# Side-chain substitutions in a minibinder against an Acidithiobacillus Cro/CI family regulator

A protein surface that mixes nonpolar side chains with charges and exposed backbone poses a double problem: a binder must cover the hydrocarbon without stranding polar groups that lose their water. The site studied here, on a Cro/CI family transcriptional regulator from Acidithiobacillus, was of this kind. All structures and binding effects below were computed and should not be mistaken for experimental findings.

Target sequence: MEPTPSLLLALQIAGSQRALAKLAGVSQPAVHKWVKGLSSPGLKASVQIERATNGAVRCSDLRPDIFGPPDTTPGTGPIKPSQLPLHRRNHDHE

Starting minibinder, 87 residues: SSVIRDITRFAASESVSEPRRNFEYVDRRLRNIMASKASASLRRRAAEIRSVISRMFSAIEAAGSAGAASDDDMRELERLLIELNRQ

Predicted complex (target, then binder):
């Protein structure tokens, strides 16, 4: 059994299983099960992880079966913010 | 925006402060799908999801707490979203 790469990234960002549990609003044993591949984050935990990581880890990356396929443009996820002026490409959606 | 995103916003309970507004918005989105020219399968799935979120909101409203939505309803919502995505 293996955890998803995105879960491992979330763990790396959080710094520990305890920290990840806190930001996901779950117990540390629940995170341990995720890390061991025995379970996956549910709907609520996945959204909380996305929020807490400011979108670096998306809920669709953690659970594409629930949220739909992740955006897989070349690389993983959207093109990261660049040094280009923001007014050149408006990221705001109405 | 995606109706799935709106459903997950309601379900994630970030909206502890405004659960009624989030529910009403998602409920309206689902009713629009049910009344649309979408396939019978999609319209039926929208109705199933609407039923689950209505139970979740009823529990939240009765208790005054976003955490009152049952774990069973949350798991059923996950299953329905998984099935919706399999289309």
């Amino acid at each position: 059994m293996e955890p998803t790469p995105s879960l491992l990234l979330a763990l790396q960002i959080a710094g520990s299983q305890r920290a990840l549990a806190k930001l996901a609003g779950v117990s540390q044993p629940a995170v341990h099960k995720w890390v061991k591949g025995l379970s996956s984050p549910g709907l609520k935990a996945s959204v909380q992880i996305e929020r807490a990581t400011n979108g670096a880890v998306r809920c669709s990356d953690l659970r594409p079966d629930i949220f739909g396929p992740p955006d897989t443009t070349p690389g993983t996820g959207p093109i990261k913010p660049s040094q280009l002026p923001l007014h050149r490409r408006n990221h705001d959606h109405e | 925006s995606s109706v799935i995103r709106d459903i997950t916003r309601f379900a994630a309970s970030e909206s502890v402060s405004e659960p009624r507004r989030n529910f009403e918005y998602v409920d309206r989105r689902l009713r629009n799908i049910m009344a649309s020219k979408a396939s019978a399968s999609l319209r039926r799935r929208a109705a199933e999801i609407r039923s689950v979120i209505s139970r979740m909101f009823s529990a939240i409203e009765a208790a005054g707490s976003a955490g009152a939505a049952s774990d069973d309803d949350m798991r059923e919502l996950e299953r329905l979203l998984i099935e919706l995505n399999r289309q």

In the starting model, binder helix 4 lay against target G42, L43, D65 and I66, while helix 1 and the following loop met target F67, V47 and R51. Each variant was built on the incumbent, the best design up to that point and initially the starting one. Substitutions always refer to the binder.

## E78W+N85M

In helix 4, E78 packed against target G42, L43 and I66 and hydrogen-bonded to the L43 backbone, while N85 bonded to the backbone of target D65 and I66. Our calculations indicated that E78W+N85M strongly disfavored complex formation. No reliable pose emerged, probably because neither large, mostly nonpolar replacement could reproduce those hydrogen bonds.

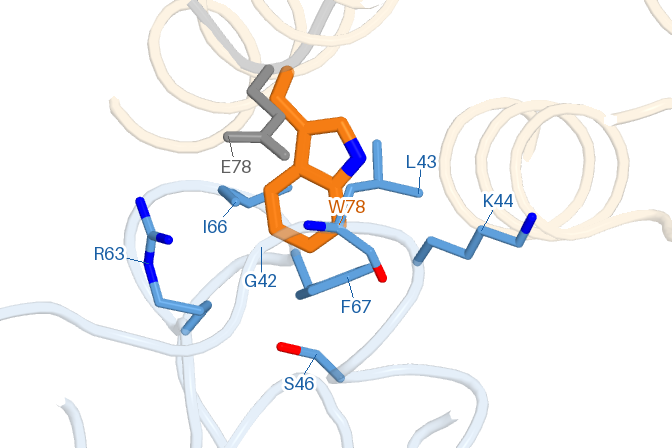
E78W overlaid on the earlier pose near target L43, R63 and I66, with the old side chain gray, the new one orange and target residues blue. Only one of the repeated predictions is pictured each time, with dashes for its possible hydrogen bonds; some don't hold up in repeat predictions, and the text doesn't count them.

## T8L+E78I+L81G

T8, in helix 1, touched target F67, E78 bonded to the target L43 backbone, and L81, in helix 4, rested on target I66. The predicted effect of T8L+E78I+L81G on binding was highly unfavorable. The binder could not be placed with confidence. Isoleucine offers no side-chain hydrogen bond, and glycine may have both uncovered I66 and loosened the helix.

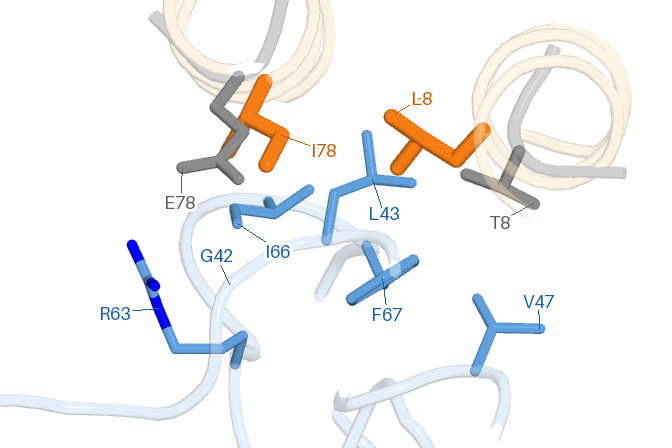
E78I and T8L overlaid on the earlier pose near target L43, I66 and F67.

## L77I+E78G

L77 and E78, neighbors in helix 4, both contacted target L43. With L77I+E78G in place, the target was predicted to be engaged far less well than by the incumbent. The pose became uncertain. Deleting the glutamate side chain seemed the likelier cause, although β-branched isoleucine also suits a helix less well than leucine.

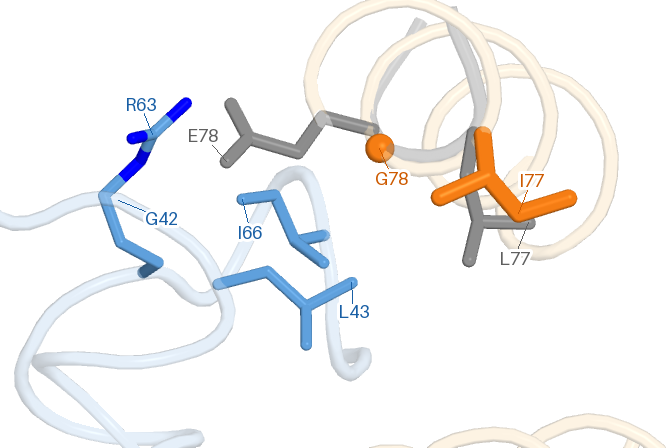
E78G and L77I overlaid on the earlier pose beside target G42 and L43.

## L81Y+I82Y

L81 and I82 together covered target I66, with I82 also reaching target D65. Against the incumbent, L81Y+I82Y ranked far worse in the predictions. No dependable arrangement was found even though E78 and N85 remained, suggesting that two aromatic rings were too bulky here.

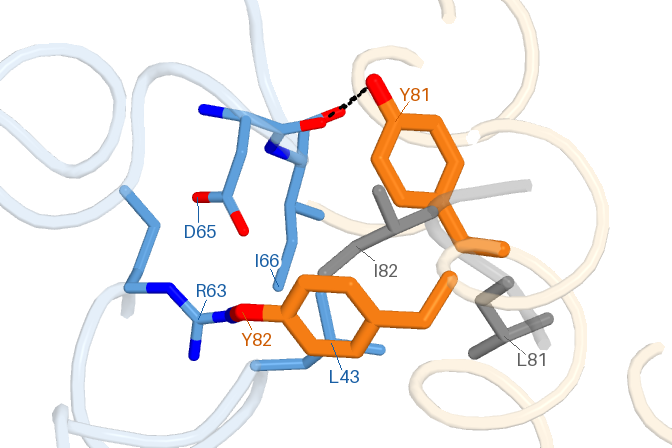
I82Y and L81Y with target L43, D65 and I66.

## I4R+I82A+N85Y

I4, in helix 1, grazed target I66 and F67; I82 packed against target D65 and I66, and N85 bonded to their backbone. The calculations indicated that I4R+I82A+N85Y disfavored association.

In a shifted pose, R4 bonded to the target I66 backbone and touched F67 and G68, Y85 lay on target P69, and binder E14 gained a hydrogen bond to target Q48. However, A82 scarcely reached D65, the N85 bonds were gone, and binder L77 left target L43. The new contacts apparently could not repay the losses along helix 4.

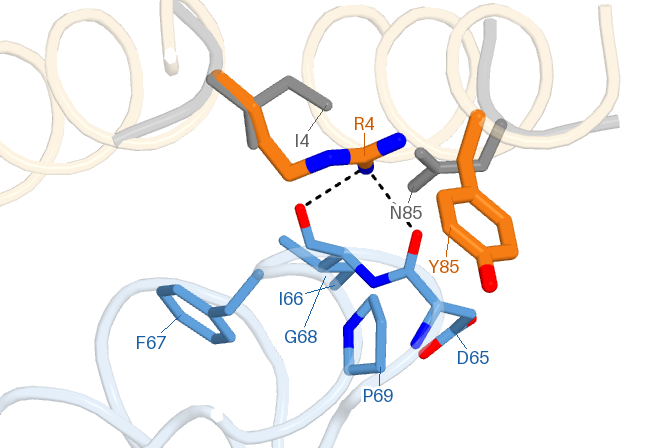
N85Y and I4R near target I66, F67 and P69, with the old binder overlaid on the new pose.

## A12K+E14L

A12, in helix 1, touched target V47, and E14, in the following loop, lay against target R51. The computed effect of A12K+E14L on binding was favorable, and this variant became the incumbent.

The pose shifted. K12 kept the V47 contact and added a salt bridge to target E50, L14 had no persistent partner, and binder I4 settled on target F67. Lysine plausibly suited this spot by offering hydrocarbon to the valine and a positive charge to the glutamate, although it was not tested alone.

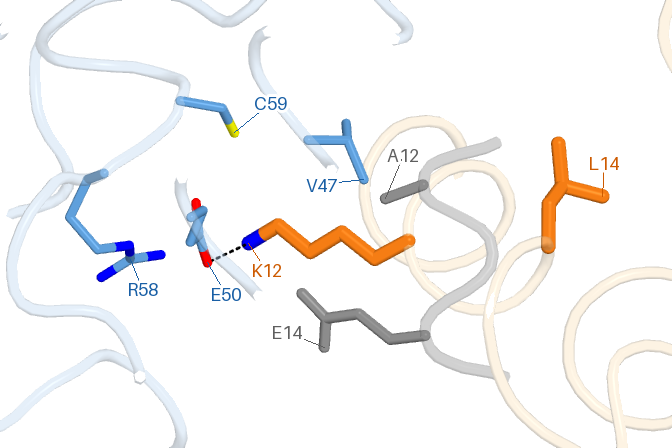
A12K and E14L with target V47 and E50, the old binder overlaid on the new pose.

## R5A+T8I+F23Y

T8 touched target F67, whereas R5 in helix 1 and F23 in helix 2 made no lasting target contact. With R5A+T8I+F23Y in place, modelled engagement surpassed that of the incumbent, and all three substitutions were carried forward.

I8 packed against F67, binder I4 lost that contact as the pose moved, and A5 and Y23 stayed out of the interface. Isoleucine may match a phenyl ring better than polar threonine does, but indirect contributions from the other two could not be excluded.

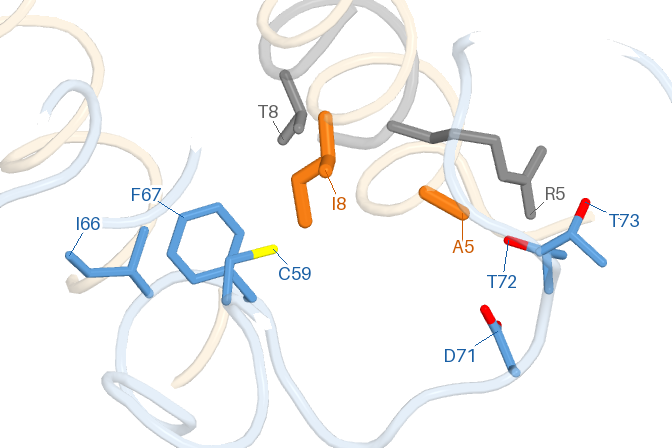
T8I and R5A with target residues including I66 and F67.

## I8L+E78R

I8 lay on target F67, and E78 by now supplemented its backbone bond with a salt bridge to target R63. Relative to the incumbent, I8L+E78R was computed to be far worse. It yielded no trustworthy pose. Placing a positive charge beside R63 probably mattered more than exchanging one aliphatic isomer for another.

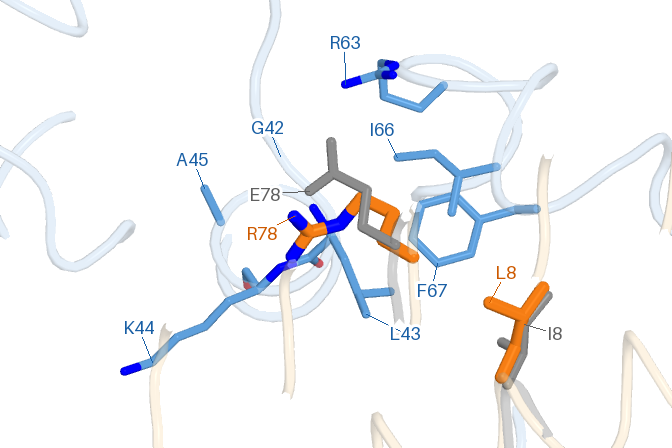
E78R and I8L overlaid on the earlier pose near target L43, R63 and F67.

## P19A+M74H

P19, in helix 2, had no stable target contact, while M74, in helix 4, touched target L43 and K44. Our calculations indicated that P19A+M74H favored complex formation, making it the new incumbent.

After a shift in pose, H74 touched only K44, binder L14 reached target R51, and A19 remained without a partner. These contacts did not clearly explain the gain; replacing proline may have steadied helix 2.

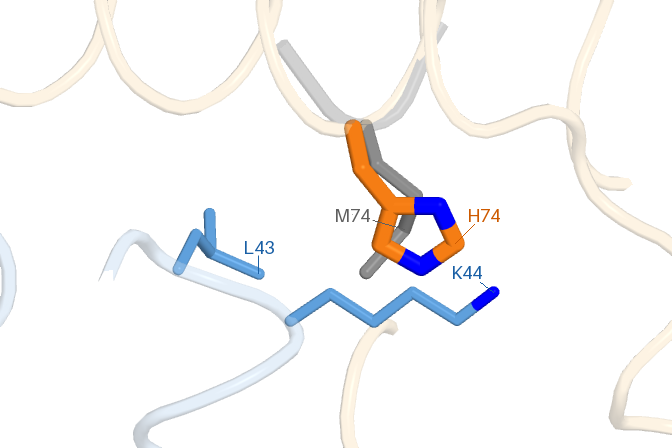
M74H beside target L43 and K44.

## E78K+N85E

E78 linked the target L43 backbone and R63, and N85 held the backbone of target D65 and I66. The expected effect of E78K+N85E on binding was severely unfavorable. No convincing complex formed in the model. Each new charge faced a like one, K78 near R63 and E85 near D65, and glutamate cannot donate hydrogen bonds as asparagine does.

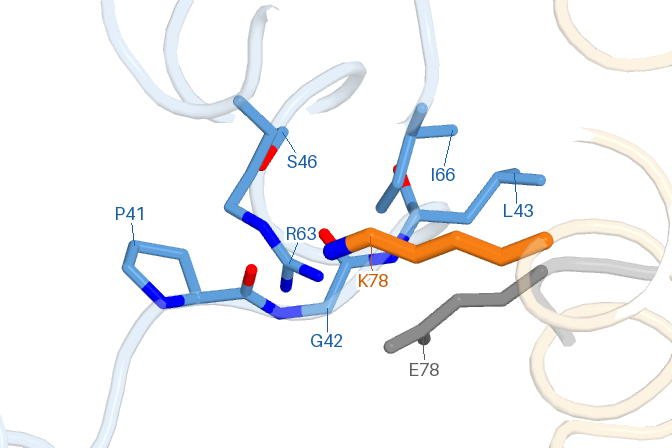
E78K overlaid on the earlier pose near target L43 and R63.

## I8T+E78R

I8 covered target F67, and E78 paired with target R63. With I8T+E78R in place, predicted engagement fell far below the incumbent's. The pose was unresolved. Because threonine had supported a pose in the starting design, the charge reversal was the stronger suspect.

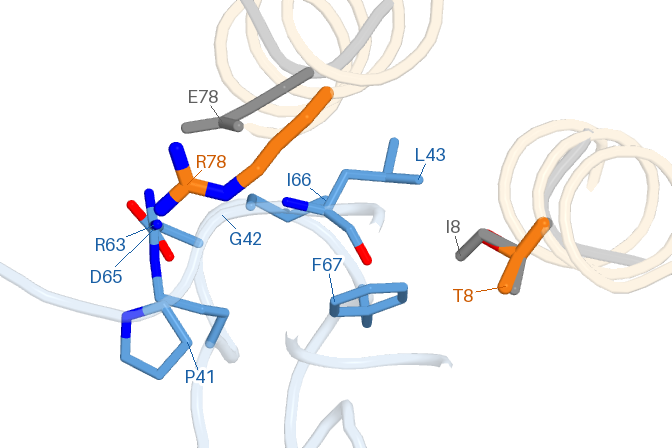
E78R and I8T overlaid on the earlier pose near target R63, I66 and F67.

## K12N+E78Y

K12 contacted target V47 and E50 and now also made a backbone hydrogen bond with target R51; E78 bridged to target R63. Beside the incumbent, K12N+E78Y ranked far lower in the calculations. The model settled on no clear pose, perhaps because two neutral replacements removed both of these salt bridges at once.

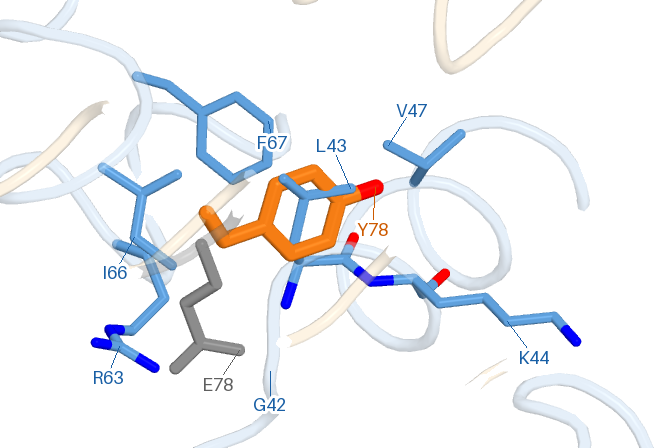
E78Y overlaid on the earlier pose near target L43, R63 and I66.

## A69E+I82H

A69, in a loop, brushed target K44, and I82 packed against target D65 and I66. The calculations indicated that A69E+I82H strongly disfavored association.

E69 formed no steady contact, even with K44. H82 kept D65 but lost I66, while binder R9 picked up target G75. Losing nonpolar cover over I66 was a likely cost, and one shared with the earlier alanine at position 82.

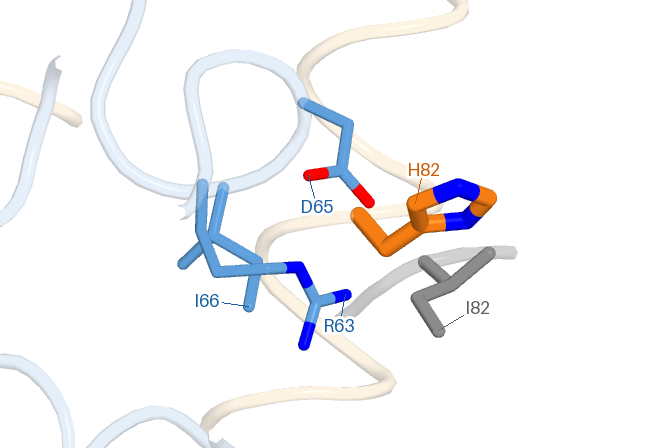
I82H with target R63, D65 and I66.

## H74Y+E78F

H74 rested on target K44, and E78 was bonded to target R63 and the L43 backbone. The modelled effect of H74Y+E78F on binding was heavily unfavorable. No credible pose remained. Phenylalanine could satisfy neither polar partner, which probably obscured any effect of the tyrosine.

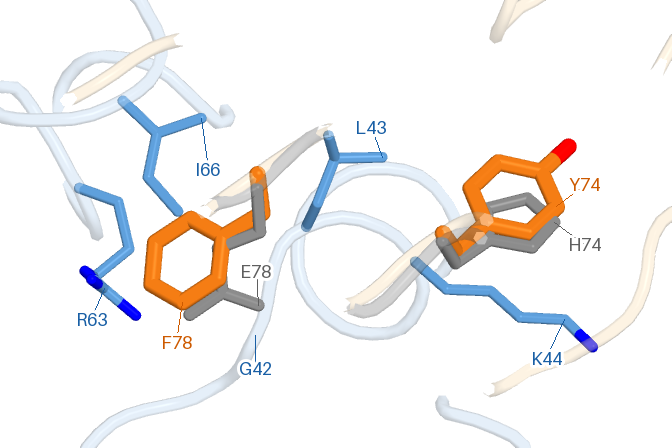
E78F and H74Y overlaid on the earlier pose near target L43, K44 and R63.

## I4M+A11Q+E78V

In helix 1, I4 and A11 only skimmed target I66 and L43, respectively, whereas E78 contacted both closely. With I4M+A11Q+E78V in place, the target was expected to be engaged far more poorly than by the incumbent. Placement was unreliable. Valine, like the bulkier nonpolar replacements, lacked the carboxylate, pointing to chemistry more than size.

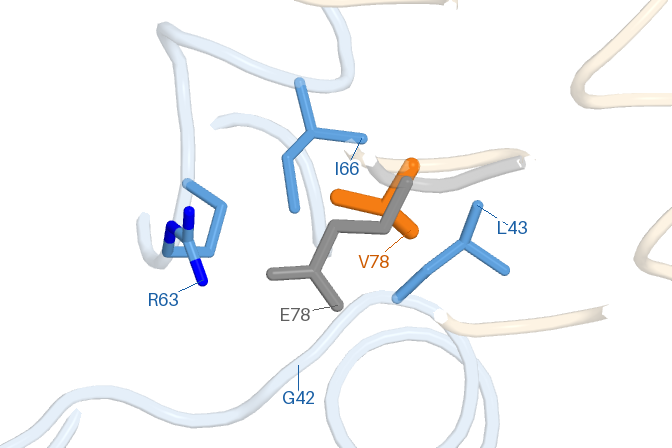
E78V overlaid on the earlier pose near target G42, L43, R63 and I66.

## L77M+E78I+N85W

L77 packed against target L43, while E78 and N85 supplied the hydrogen bonds from helix 4 to the target backbone. Compared with the incumbent, L77M+E78I+N85W was predicted to be far worse. It gave no well-defined complex, suggesting again that added hydrophobic surface could not replace those bonds.

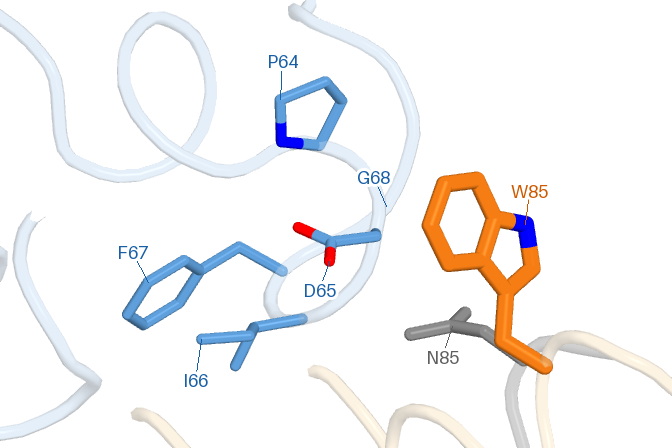
N85W overlaid on the earlier pose near target D65, I66 and F67.

## K12L+L14T+L81Y

K12 touched target V47 and paired with E50, L14 lay on target R51, and L81 covered target I66. Our calculations indicated that K12L+L14T+L81Y strongly disfavored complex formation.

The binder adopted a different pose. L12 packed against target V47, Q48 and R51 without a salt bridge, T14 hardly reached R51, and Y81 lay on target L43 instead of I66. The lost charge and the bulky ring may both have displaced the interface.

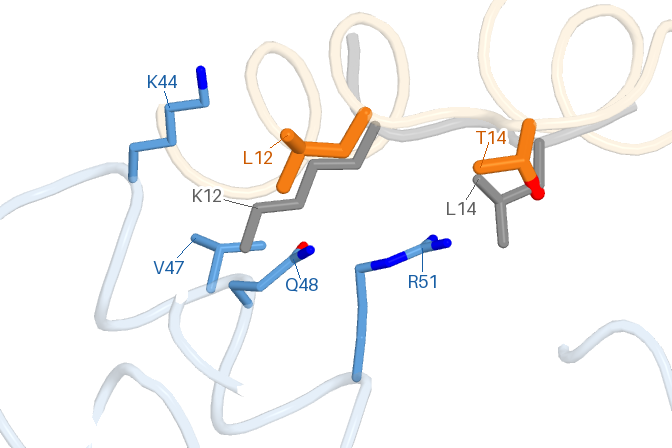
K12L and L14T with target V47, Q48 and R51, the old binder overlaid on the new pose.

## K12W+N85R

K12 formed the salt bridge to target E50, and N85 bonded to the backbone of target D65 and I66. The predicted effect of K12W+N85R on binding was sharply unfavorable. The pose could not be established despite an intact E78. Tryptophan has no charge, and arginine, although a hydrogen-bond donor, was perhaps too long to replace asparagine.

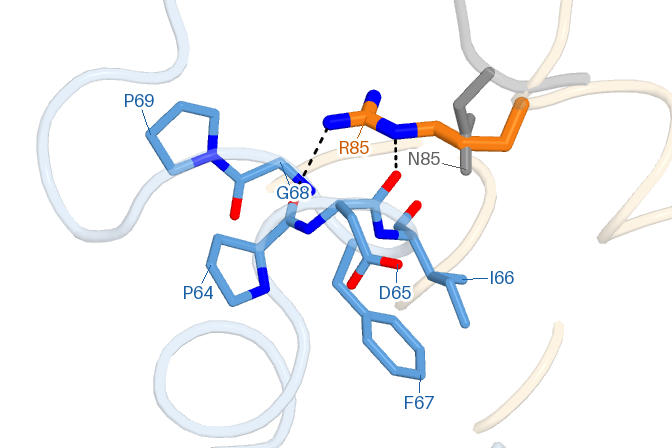
N85R near target D65, I66 and F67.

## K12D+N85Y

K12 and N85 tied helices 1 and 4 to target E50 and the D65–I66 backbone, respectively. With K12D+N85Y in place, computed engagement was far poorer than the incumbent's. No secure pose was obtained. Aspartate would be expected to repel E50, and tyrosine had already failed to preserve the backbone bonds in an earlier variant.

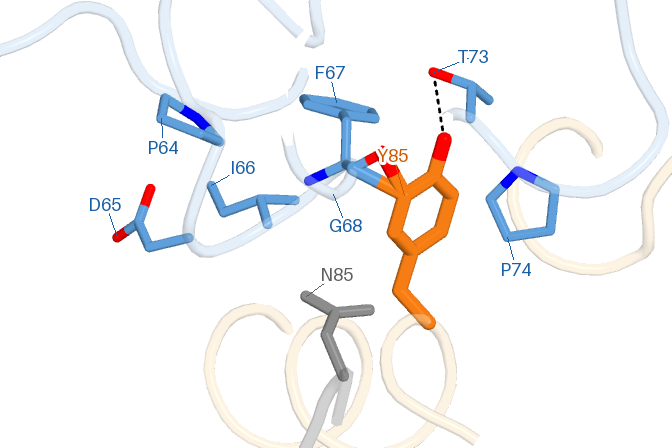
N85Y near target D65, I66 and F67.

## The resulting design and its interface

The best design overall carried R5A+T8I+A12K+E14L+P19A+F23Y+M74H. It was predicted to be far better than the start, with a confidently modelled interface.

Final sequence: SSVIADIIRFAKSLSVSEARRNYEYVDRRLRNIMASKASASLRRRAAEIRSVISRMFSAIEAAGSAGAASDDDHRELERLLIELNRQ

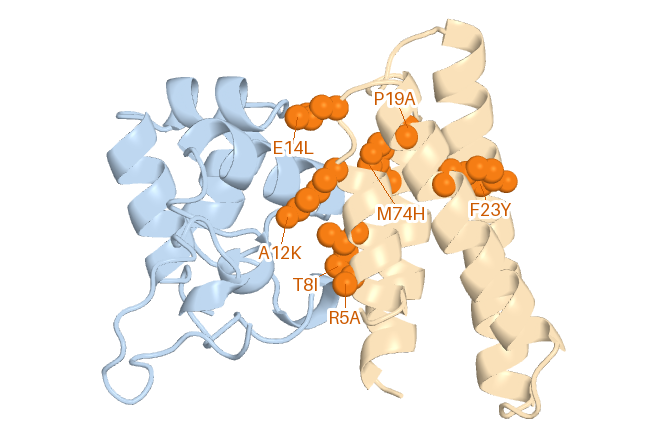
The final complex, with the target pale blue, the binder pale orange and side chains that differ from the start as orange spheres.

Since substitutions always came in groups, preferences at single positions remained inferences. The predictions most consistently favored keeping helix 4's polar anchors: glutamate at 78, for the target L43 backbone and R63, and asparagine at 85, for the target D65–I66 backbone. Every variant lacking E78 lost its pose, and every variant lacking N85 fared worse. Around these anchors, the models favored aliphatic side chains, with binder L77 on target L43 and binder L81 and I82 on target I66.

Along helix 1 and its loop, the favored combination placed isoleucine at 8 against target F67, lysine at 12 across target V47 and E50, and leucine at 14 against target R51. Binder H74 and a salt bridge from binder D71 engaged target K44, although the latter was never probed. The predictions argued against removing or reversing the charges at 12 and 78, replacing the small amide at 85, and introducing rings or very small residues at 81 and 82.